Engineer: The surface this antibody Fv covers is a patch of strands and flanking loops on an OB-fold domain-containing protein from Terriglobia.

The target sequence is: MSDRPPLTAGTIYTETVVHSPPEPLVKEAPYQIAIVELDSGSRVTGRIEGDRVSIGDRVSFSGFRNEVPFFRKSS

The starting Fv is: VH: EVQLVESGAEVKKPGSSVKVSCKASGGTLSALAITWVRQAPGQGLEWVGGFDFLIGTANYAQKFQGRVTITADESTSTAYMELTSLTSEDTAVYYCARDNPLVLHALDPWGQGTLVTVSS VL: DIQLTQSPSSLSASVGDRVTITCQASQDIRKFLNWYQQKPGKAPNLLIYDASKLHTGVPSRFRGSGSGTDFTFTISSLQPEDIATYYCQQAHELPLTFGQGTRLEIK

A model of the two together, with the target as the first chain:
Amino acid sequence: MSDRPPLTAGTIYTETVVHSPPEPLVKEAPYQIAIVELDSGSRVTGRIEGDRVSIGDRVSFSGFRNEVPFFRKSS
Amino acid sequence: EVQLVESGAEVKKPGSSVKVSCKASGGTLSALAITWVRQAPGQGLEWVGGFDFLIGTANYAQKFQGRVTITADESTSTAYMELTSLTSEDTAVYYCARDNPLVLHALDPWGQGTLVTVSS
Amino acid sequence: DIQLTQSPSSLSASVGDRVTITCQASQDIRKFLNWYQQKPGKAPNLLIYDASKLHTGVPSRFRGSGSGTDFTFTISSLQPEDIATYYCQQAHELPLTFGQGTRLEIK
């Protein structure tokens, strides 16, 4: 039984760009990761796809890839 | 469900090193942040350090800085903690745990623990 | 580093009792406090995260509350299988830190 908070929408709490990730992710670099404070109040680390984000930006959950949550900037 | 299985108990002499492994199943390594927590006999829990696969870096508690190295091998879904210059004060059970990717710094699940005994 | 102080260090209670354990942080950690149960000879198990959210599969007699620096963990009706040591852990920042533990015994 999975213990997952709702992954719908949130606000960027912190962010950074990863240039030198571990081997499986090298070809995907550079990519942005962020800690997202979800509207539920929990914090989750995920990858940002699409436009880069800044602290305070709104994001929406866009899916999992290899168990990693992905988020996208909201309009 | 993610499960963590640690390597077997070790008996070490002072001044030597130990390397404990933590093999994950039921998830990909790229989704795992693994942390290490130790517990000396009859004592509480002490964070040693952790590795975040998405960032590709390790962080260590200050008291272990310079003596501990935490690494991961994605091809085998295994994390490692190596502690050097052992003393009897390092006798403890060493746990690995997943830093929950969906709830930052909530530790679940935990490995079964690896007893490291340092004696002359 | 953020220090966590649990109270009491140990207690004895009877089956059916309400048990309360407190955890005080040395600085504001918002709601980012977790509670763990460790039975003798076993690894810790997560019970409560983010101060008050119950981990999946954990019985509803376990509850947490608080924010800032003062946190409370409660067992509403103690059961025999609740014999364990309970730890709080702050999740606000690295290094992660734990309270010293509260050993719970059944009378």
């Amino acid at each position: 039984m999975s213990d997952r908070p709702p992954l719908t929408a949130g606000t960027i709490y912190t962010e950074t760009v990863v240039h030198s990730p571990p081997e499986p992710l090298v070809k995907e670099a550079p990519y942005q990761i962020a800690i997202v404070e979800l509207d539920s109040g929990s914090r989750v680390t995920g990858r940002i796809e699409g436009d880069r984000v800044s602290i305070g930006d709104r994001v929406s959950f866009s899916g999992f890839r290899n168990e990693v949550p992905f988020f996208r900037k909201s309009s | 469900e993610v499960q963590l299985v640690e390597s077997g108990a070790e008996v070490k002499k002072p001044g030597s090193s130990v390397k404990v492994s933590c093999k994950a199943s039921g998830g990909t390594l790229s989704a795992l942040a693994i942390t290490w927590v130790r517990q000396a006999p009859g004592q509480g829990l002490e964070w040693v350090g952790g590795f975040d696969f998405l960032i590709g870096t390790a962080n260590y508690a200050q008291k272990f800085q310079g003596r501990v190295t935490i690494t991961a091998d994605e091809s085998t879904s295994t994390a490692y903690m190596e502690l050097t210059s052992l003393t009897s004060e390092d006798t403890a059970v060493y746990y690995c745990a997943r830093d929950n990717p969906l709830v930052l710094h909530a530790l679940d699940p935990w490995g079964q623990g690896t007893l490291v005994t340092v004696s002359s | 580093d953020i220090q966590l102080t649990q109270s009491p260090s140990s207690l004895s209670a009877s089956v059916g009792d309400r048990v309360t354990i407190t955890c005080q942080a040395s600085q504001d950690i918002r709601k980012f406090l977790n509670w763990y149960q460790q039975k003798p000879g076993k690894a810790p198990n997560l019970l409560i995260y983010d101060a008050s959210k119950l981990h999946t599969g954990v019985p509803s007699r376990f509850r947490g509350s608080g924010s800032g620096t003062d946190f409370t963990f409660t067992i509403s009706s103690l059961q025999p299988e609740d014999i364990a040591t309970y730890y709080c852990q702050q999740a606000h920042e690295l290094p992660l830190t734990f309270g010293q533990g509260t050993r719970l015994e059944i009378k």

HC and LC mark the binder's heavy and light chains, and numbering is sequential along each chain. How should I read the results?

Analyst: The structures are computed rather than measured, so every effect on binding is a prediction. Each variant is compared with the reference, the best design so far.

Engineer: Take HC Leu54→Ile, HC Leu104→Phe and LC Thr56→Lys. HC Leu54 touches target Tyr31 and Val68, HC Leu104 lies against target Ile35 and Arg43, and LC Thr56 hydrogen-bonds to target Asp3. Is this variant a predicted improvement?

Analyst: No, it's a big step backward. No reliable bound arrangement emerges, so contacts can't show which mutation is responsible.

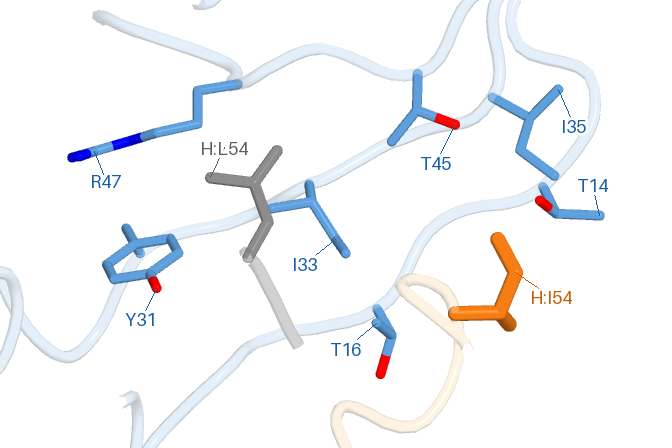
HC Leu54→Ile, overlaid on the earlier pose near target Tyr31, Ile33 and Arg47, with the old side chain gray, the new one orange and target residues blue. These views use one predicted model apiece and draw its polar contacts as dashes; some don't hold up in repeat predictions, and the text doesn't count them.

Engineer: Is the interaction likely to be reinforced by HC Ser30→Gly with LC Phe32→Met? The serine grazes target Asn66 and Val68, and the phenylalanine rests on target Arg43.

Analyst: No, it's likely to be badly undermined, and the binder's placement becomes uncertain. An aromatic ring may suit the arginine's flat charged group better than methionine does, though glycine could also loosen its loop.

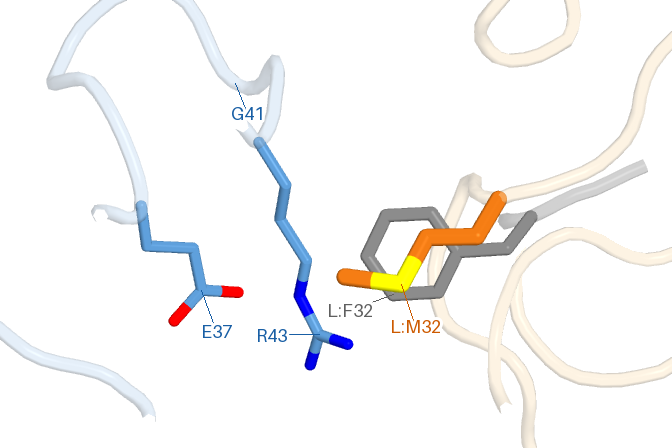
LC Phe32→Met beside target Glu37, Gly41 and Arg43.

Engineer: HC Ile55 sits on target Ile33, and LC Lys53 hydrogen-bonds to target Ser40 and Ser42. Is the binder predicted to be worse after HC Ile55→Val and LC Lys53→Arg?

Analyst: No, it's expected to bind about the same. Valine still reaches target Ile33, while arginine gives up the serine bonds to lie against target Pro5. Those bonds may be dispensable.

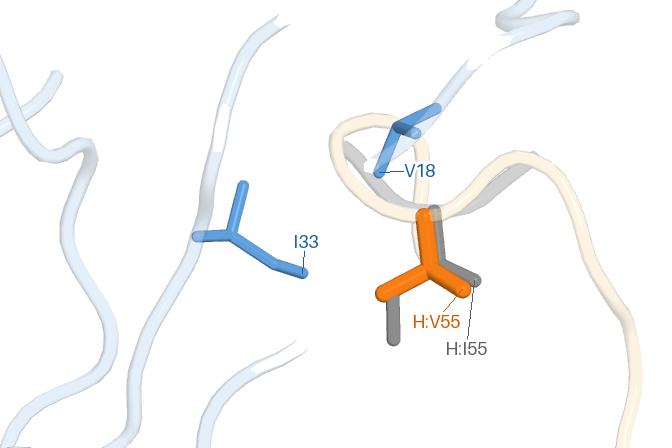
HC Ile55→Val near target Val18 and Ile33.

Engineer: How is predicted binding affected by HC Thr28→Arg, Phe53→Val and Pro101→Leu? Originally, the threonine bonds to target Asn66's backbone, the phenylalanine covers target Pro22, and the proline skims target Val44 and Thr45.

Analyst: It isn't, really. Leucine forms a backbone hydrogen bond with target Thr45, but arginine loses threonine's bond and valine hardly reaches target Pro22. Gains and losses may cancel.

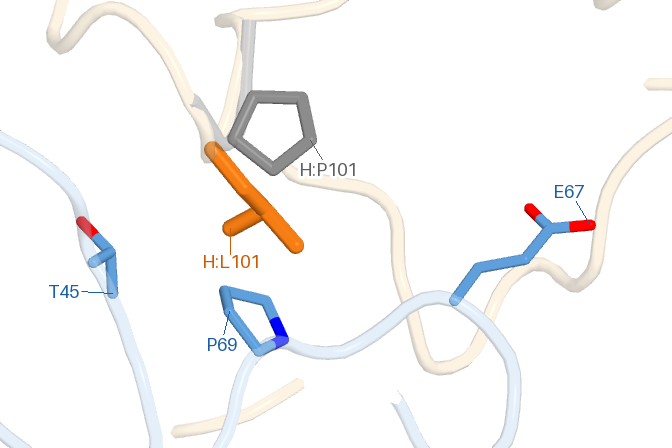
HC Pro101→Leu with target Thr45, Glu67 and Pro69.

Engineer: What's the predicted verdict on HC Ala31→Gly with LC Phe32→Tyr? The alanine touches target Glu67, and the phenylalanine target Arg43.

Analyst: Unfavorable: binding is predicted to be weaker. Tyrosine stays on the arginine and adds a hydrogen bond to target Glu37, but glycine makes no lasting contact, and other interactions slip in both chains. The extra bond apparently doesn't compensate.

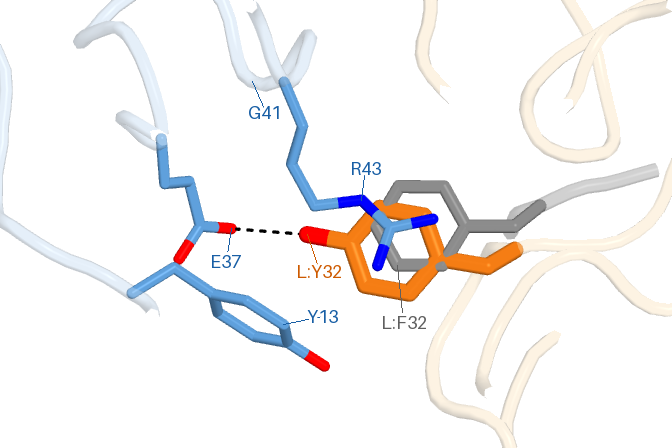
LC Phe32→Tyr among target Tyr13, Glu37 and Arg43.

Engineer: HC Leu29 has no persistent target contact, and HC Pro101 only brushes the strand at target Thr45. Is Leu29→Phe with Pro101→Glu expected to improve on the reference?

Analyst: No, it's on par. Phenylalanine finds no steady partner either. Glutamate forms a salt bridge with target Arg4 but sits near target Glu67, so repulsion may offset attraction.

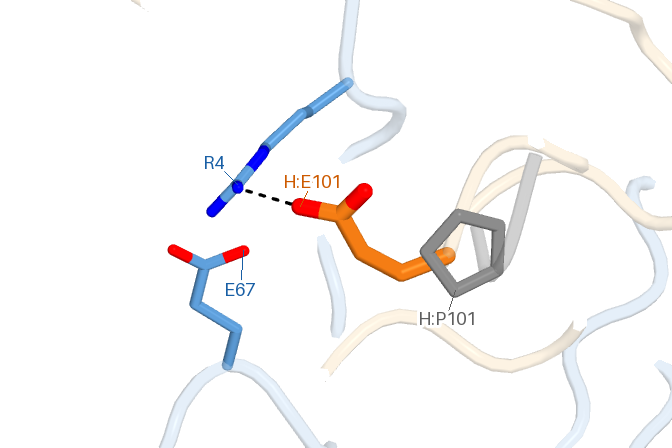
HC Pro101→Glu with target Arg4 and Glu67.

Engineer: Are HC Pro101→Asp and Leu104→Pro likely to reinforce the interaction? Besides that lightly engaged proline, they replace a leucine that touches target Ile35 and pairs backbones with target Arg43.

Analyst: No, they likely undermine it. Aspartate bonds to target Thr45's backbone, but the new proline, lacking an amide hydrogen, loses the backbone pairing while keeping another bond to target Arg43. Contacts with target Pro24, Asn66 and Glu67 also vanish, suggesting that the binder shifts.

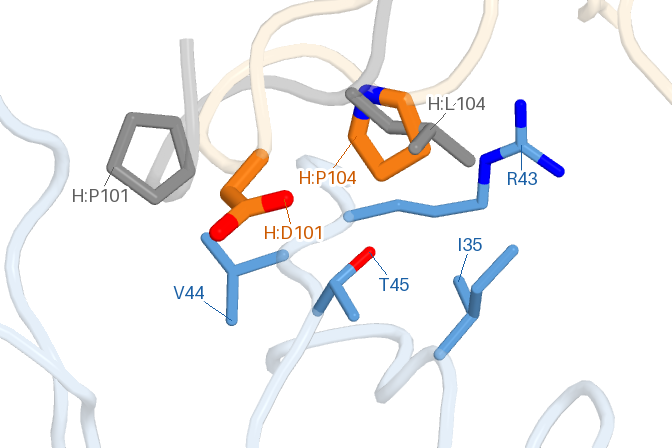
HC Leu104→Pro and Pro101→Asp along target Ile35, Arg43, Val44 and Thr45.

Engineer: LC Tyr49 is marginally in touch with target Asp3 and Ser42, and LC Asp50 hydrogen-bonds to that serine. Do Tyr49→Val and Asp50→Glu make a worse binder in the prediction?

Analyst: No, its modelled binding is about the same. Valine meets target Asp3, and glutamate keeps the serine bond while fitting more closely. Some HC contacts fade, perhaps balancing those gains.

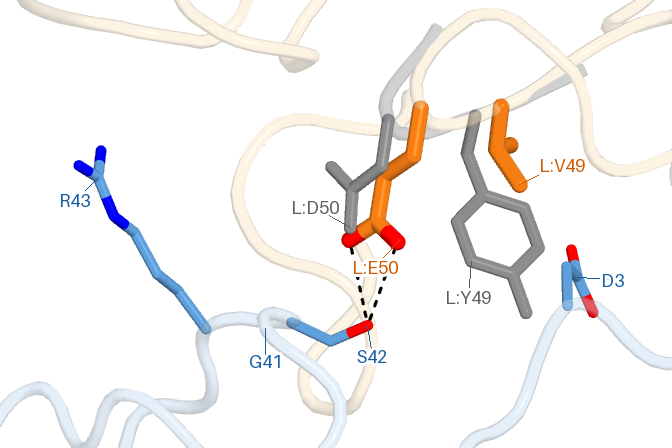
LC Asp50→Glu and Tyr49→Val near target Asp3 and Ser42.

Engineer: HC Leu102 nestles among target Arg4, Pro5, Leu7 and Phe64, and LC Phe32 leans on target Arg43. How do HC Leu102→Gly and LC Phe32→Tyr affect modelled binding?

Analyst: Very negatively, with no dependable pose. Glycine would leave a largely hydrophobic hollow unfilled, but this tyrosine has already appeared in a variant predicted to be weaker, so I can't single out either.

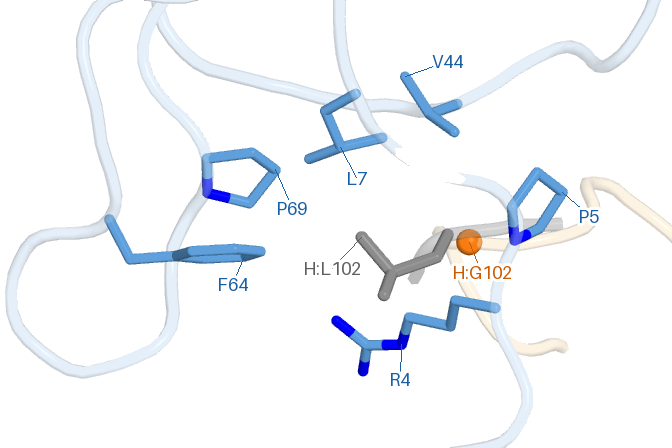
HC Leu102→Gly among target Pro5, Leu7, Phe64 and Pro69.

Engineer: What's the computed verdict on HC Ser30→Ile with Pro101→Leu? The serine just skims target Asn66 and Val68, as the proline does target Val44 and Thr45.

Analyst: Favorable: stronger predicted binding, so both carry into a new reference. Isoleucine reaches target Pro24, leucine lies on target Thr45 and pairs with its backbone, and HC Leu102 picks up target Pro69. Added nonpolar contact and a freed backbone amide plausibly help, although the same leucine brought no net gain with other partners.

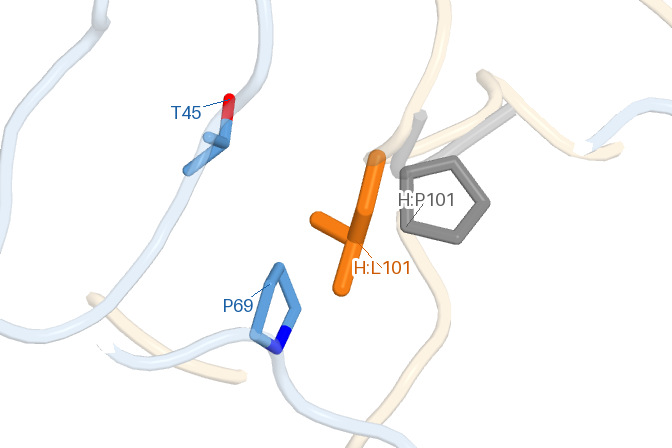
HC Pro101→Leu beside target Thr45 and Pro69.

Engineer: Now HC Asn100→Gly, Leu101→Glu and Leu102→Gly. The asparagine has no regular contact, the first leucine holds target Thr45, and the second touches target Arg4, Pro5, Phe64 and Pro69. Is this a predicted improvement?

Analyst: No, it's on par. All three new residues make faint contact at most, while LC Tyr49 gains target Pro5. The contacts don't explain this tolerance, but HC Leu102 evidently isn't indispensable in every setting.

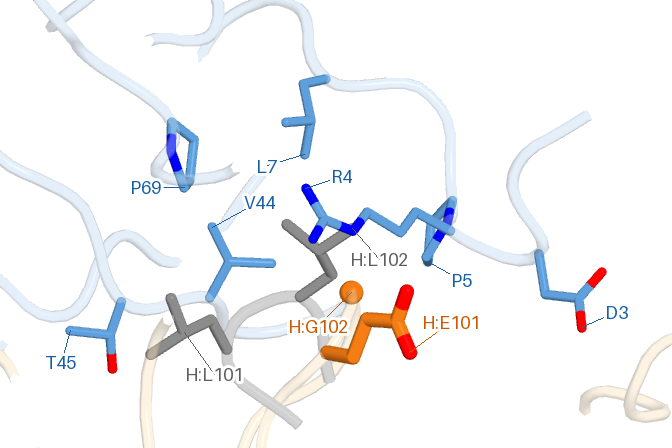
HC Leu102→Gly and Leu101→Glu near target Arg4, Pro5, Thr45 and Pro69.

Engineer: Are HC Gly27→Lys, Leu54→Tyr and Leu104→Ile likely to strengthen the interaction? The glycine grazes target Glu67, HC Leu54 meets target Tyr31, Ile33 and Val68, and HC Leu104 still engages target Ile35 and Arg43.

Analyst: No, they're expected to weaken it. Lysine adds little, tyrosine extends to target Leu25 and Arg47, and isoleucine spreads onto target Val44 and Thr45 but loses the backbone bond to Arg43. Wider contact needn't mean a better fit.

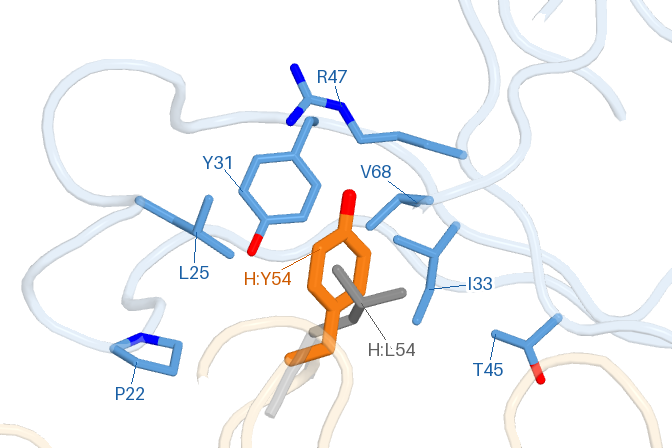
HC Leu54→Tyr among target Leu25, Tyr31, Ile33, Arg47 and Val68.

Engineer: In this reference, HC Asp52 has no stable contact, and HC Phe53 only brushes target Pro22 and Leu25. Is predicted binding worse after Asp52→Leu and Phe53→Tyr?

Analyst: No, it's better, and this becomes the reference. Tyrosine lies along target Pro22 through Leu25 and hydrogen-bonds to Glu23's backbone, while leucine lightly meets target Ile33 and Thr45. Rings stack well on prolines, and removing an unpaired charge beside nonpolar surface may also help.

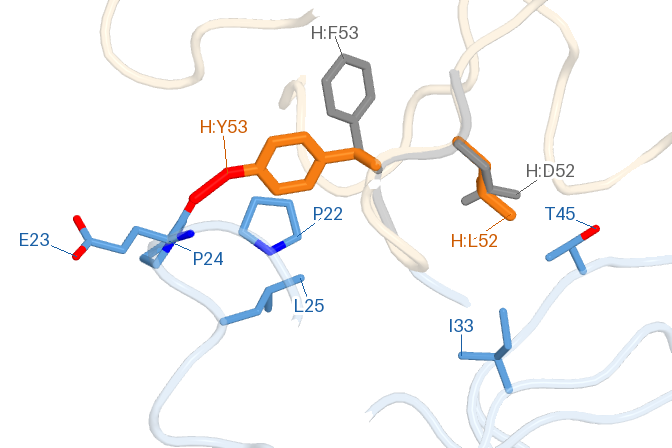
HC Phe53→Tyr and Asp52→Leu with target Pro22 through Leu25, Ile33 and Thr45.

Engineer: How is computed binding affected by LC Phe32→Trp and Tyr49→Leu? The phenylalanine sits on target Arg43, and the tyrosine currently has no steady partner.

Analyst: Hardly at all. Tryptophan keeps a ring on the arginine, and leucine touches target Asp3. Gains at the target's N-terminus may be offset by lost hydrogen bonds to its Ser42 and Arg43.

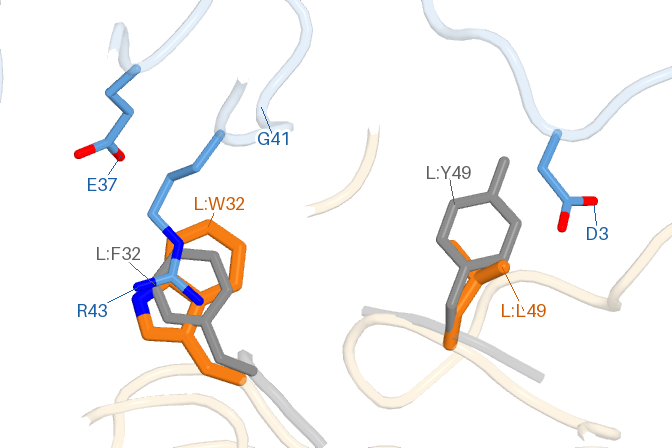
LC Phe32→Trp and Tyr49→Leu near target Asp3, Glu37 and Arg43.

Engineer: What's the predicted verdict on HC Gly56→Asp, HC Leu102→Pro and LC Asp50→Asn? The glycine is just within reach of target Pro22, the leucine touches target Phe64 and Pro69, and the aspartate bonds to target Ser42.

Analyst: Strongly unfavorable: binding is expected to be much weaker, with no trustworthy complex. Adding proline or removing glycine could distort a loop, but the cause remains unresolved.

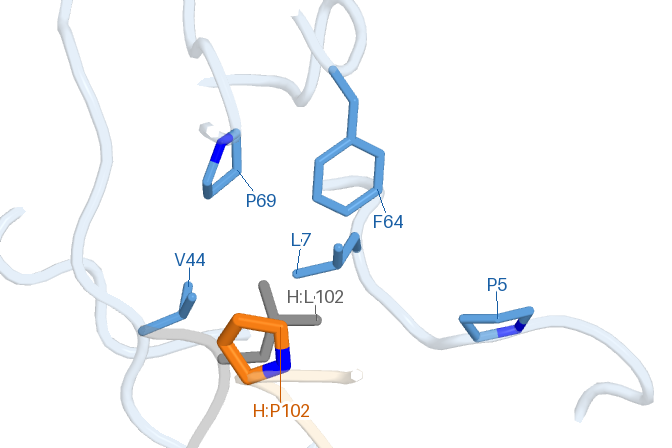
HC Leu102→Pro among target Pro5, Leu7, Phe64 and Pro69.

Engineer: HC Leu54 touches target Val68 and bonds through its backbone to target Tyr31, while LC Asp50 and Lys53 both bond to target Ser42. Are HC Leu54→Met, LC Asp50→Glu and LC Lys53→Ser a predicted improvement?

Analyst: Yes, an improvement, and all three enter the reference. Methionine keeps leucine's interactions and adds target Ile33 and Arg47, perhaps because its flexible chain adapts well. Glutamate holds target Ser42, while the new serine lets go. HC Thr28 gains a bond to target Glu67, though HC Tyr53 loses its bond to target Glu23. Glutamate appeared in a neutral variant earlier, and credit belongs to the combination.

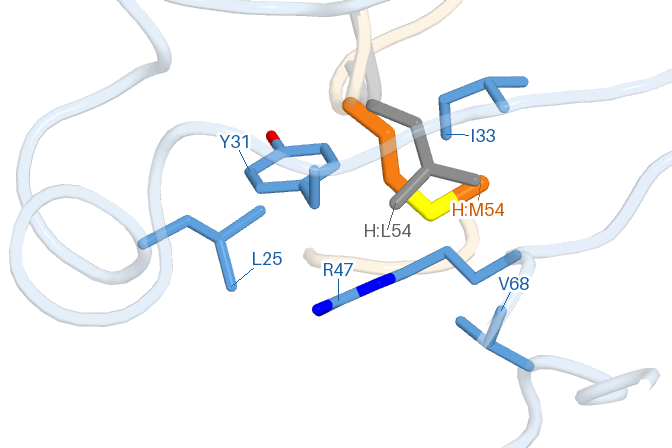
HC Leu54→Met among target Tyr31, Ile33, Arg47 and Val68.

Engineer: Are HC Leu52→Thr, Tyr53→Ala and Leu104→Ile expected to reinforce binding? HC Leu52 skims target Ile33 and Thr45, the tyrosine covers target Pro22, and HC Leu104 holds target Ile35 and Arg43.

Analyst: No, they likely undermine it. Threonine loses touch, and alanine scarcely reaches the proline. Isoleucine keeps the backbone bond to target Arg43 this time, so losing that bond can't explain both isoleucine variants. Reduced coverage by the smaller residues may contribute here.

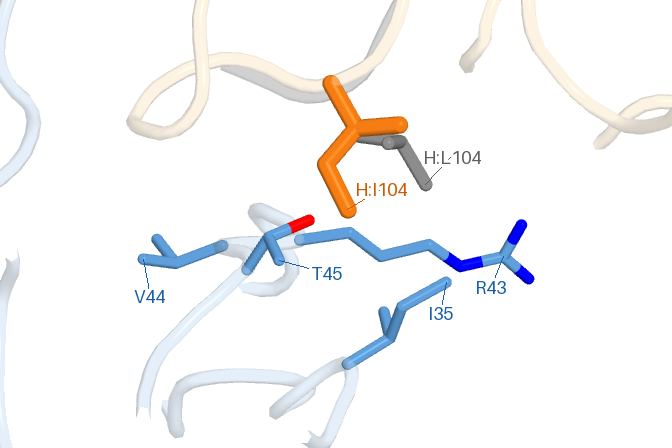
HC Leu104→Ile against target Ile35, Arg43, Val44 and Thr45.

Engineer: HC Ala31 rests on target Glu67, and HC Tyr53 on target Pro22. Is the binder expected to be worse after Ala31→Leu and Tyr53→Asp?

Analyst: Yes, far worse. Leucine leaves target Glu67 and only grazes target Val68. Aspartate still touches the proline, but puts negative charge on a nonpolar patch near target Glu23. Either could be costly.

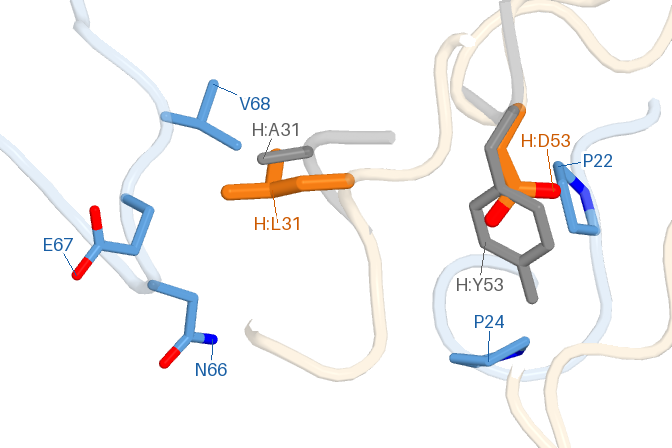
HC Ala31→Leu and Tyr53→Asp near target Pro22, Pro24, Glu67 and Val68.

Engineer: Which design comes out best overall?

Analyst: The one carrying HC Ser30→Ile, Asp52→Leu, Phe53→Tyr, Leu54→Met and Pro101→Leu, plus LC Asp50→Glu and Lys53→Ser. It is predicted to bind far better than the start, with a confidently modelled interface.

Its sequence is: VH: EVQLVESGAEVKKPGSSVKVSCKASGGTLIALAITWVRQAPGQGLEWVGGFLYMIGTANYAQKFQGRVTITADESTSTAYMELTSLTSEDTAVYYCARDNLLVLHALDPWGQGTLVTVSS VL: DIQLTQSPSSLSASVGDRVTITCQASQDIRKFLNWYQQKPGKAPNLLIYEASSLHTGVPSRFRGSGSGTDFTFTISSLQPEDIATYYCQQAHELPLTFGQGTRLEIK

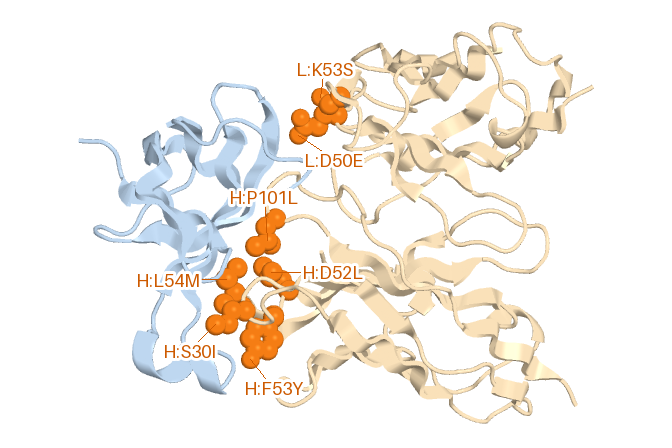
The whole final complex, with the target pale blue, the binder pale orange and side chains that differ from the start as orange spheres.

Engineer: So what does this target want from a binder?

Analyst: The predictions favor backbone pairing with target Arg43 and Thr45, supplied by leucines at HC 104 and 101, with HC Leu102 against target Phe64 and Pro69. They also favor nonpolar coverage nearby: HC Ile30 on target Leu25, an aromatic HC 53 on target Pro22, and HC Met54 and Ile55 around target Ile33. On the polar side, they favor a ring at LC 32 over target Arg43, an acidic LC 50 bonding to target Ser42, and LC Arg30 paired with target Glu37.

Every variant replacing HC Ala31 or Leu104 is predicted to bind less well, as are those with proline at HC 102, alanine or aspartate at HC 53, or methionine or tyrosine at LC 32. Those are the changes to avoid, provisionally, since no mutation appears alone.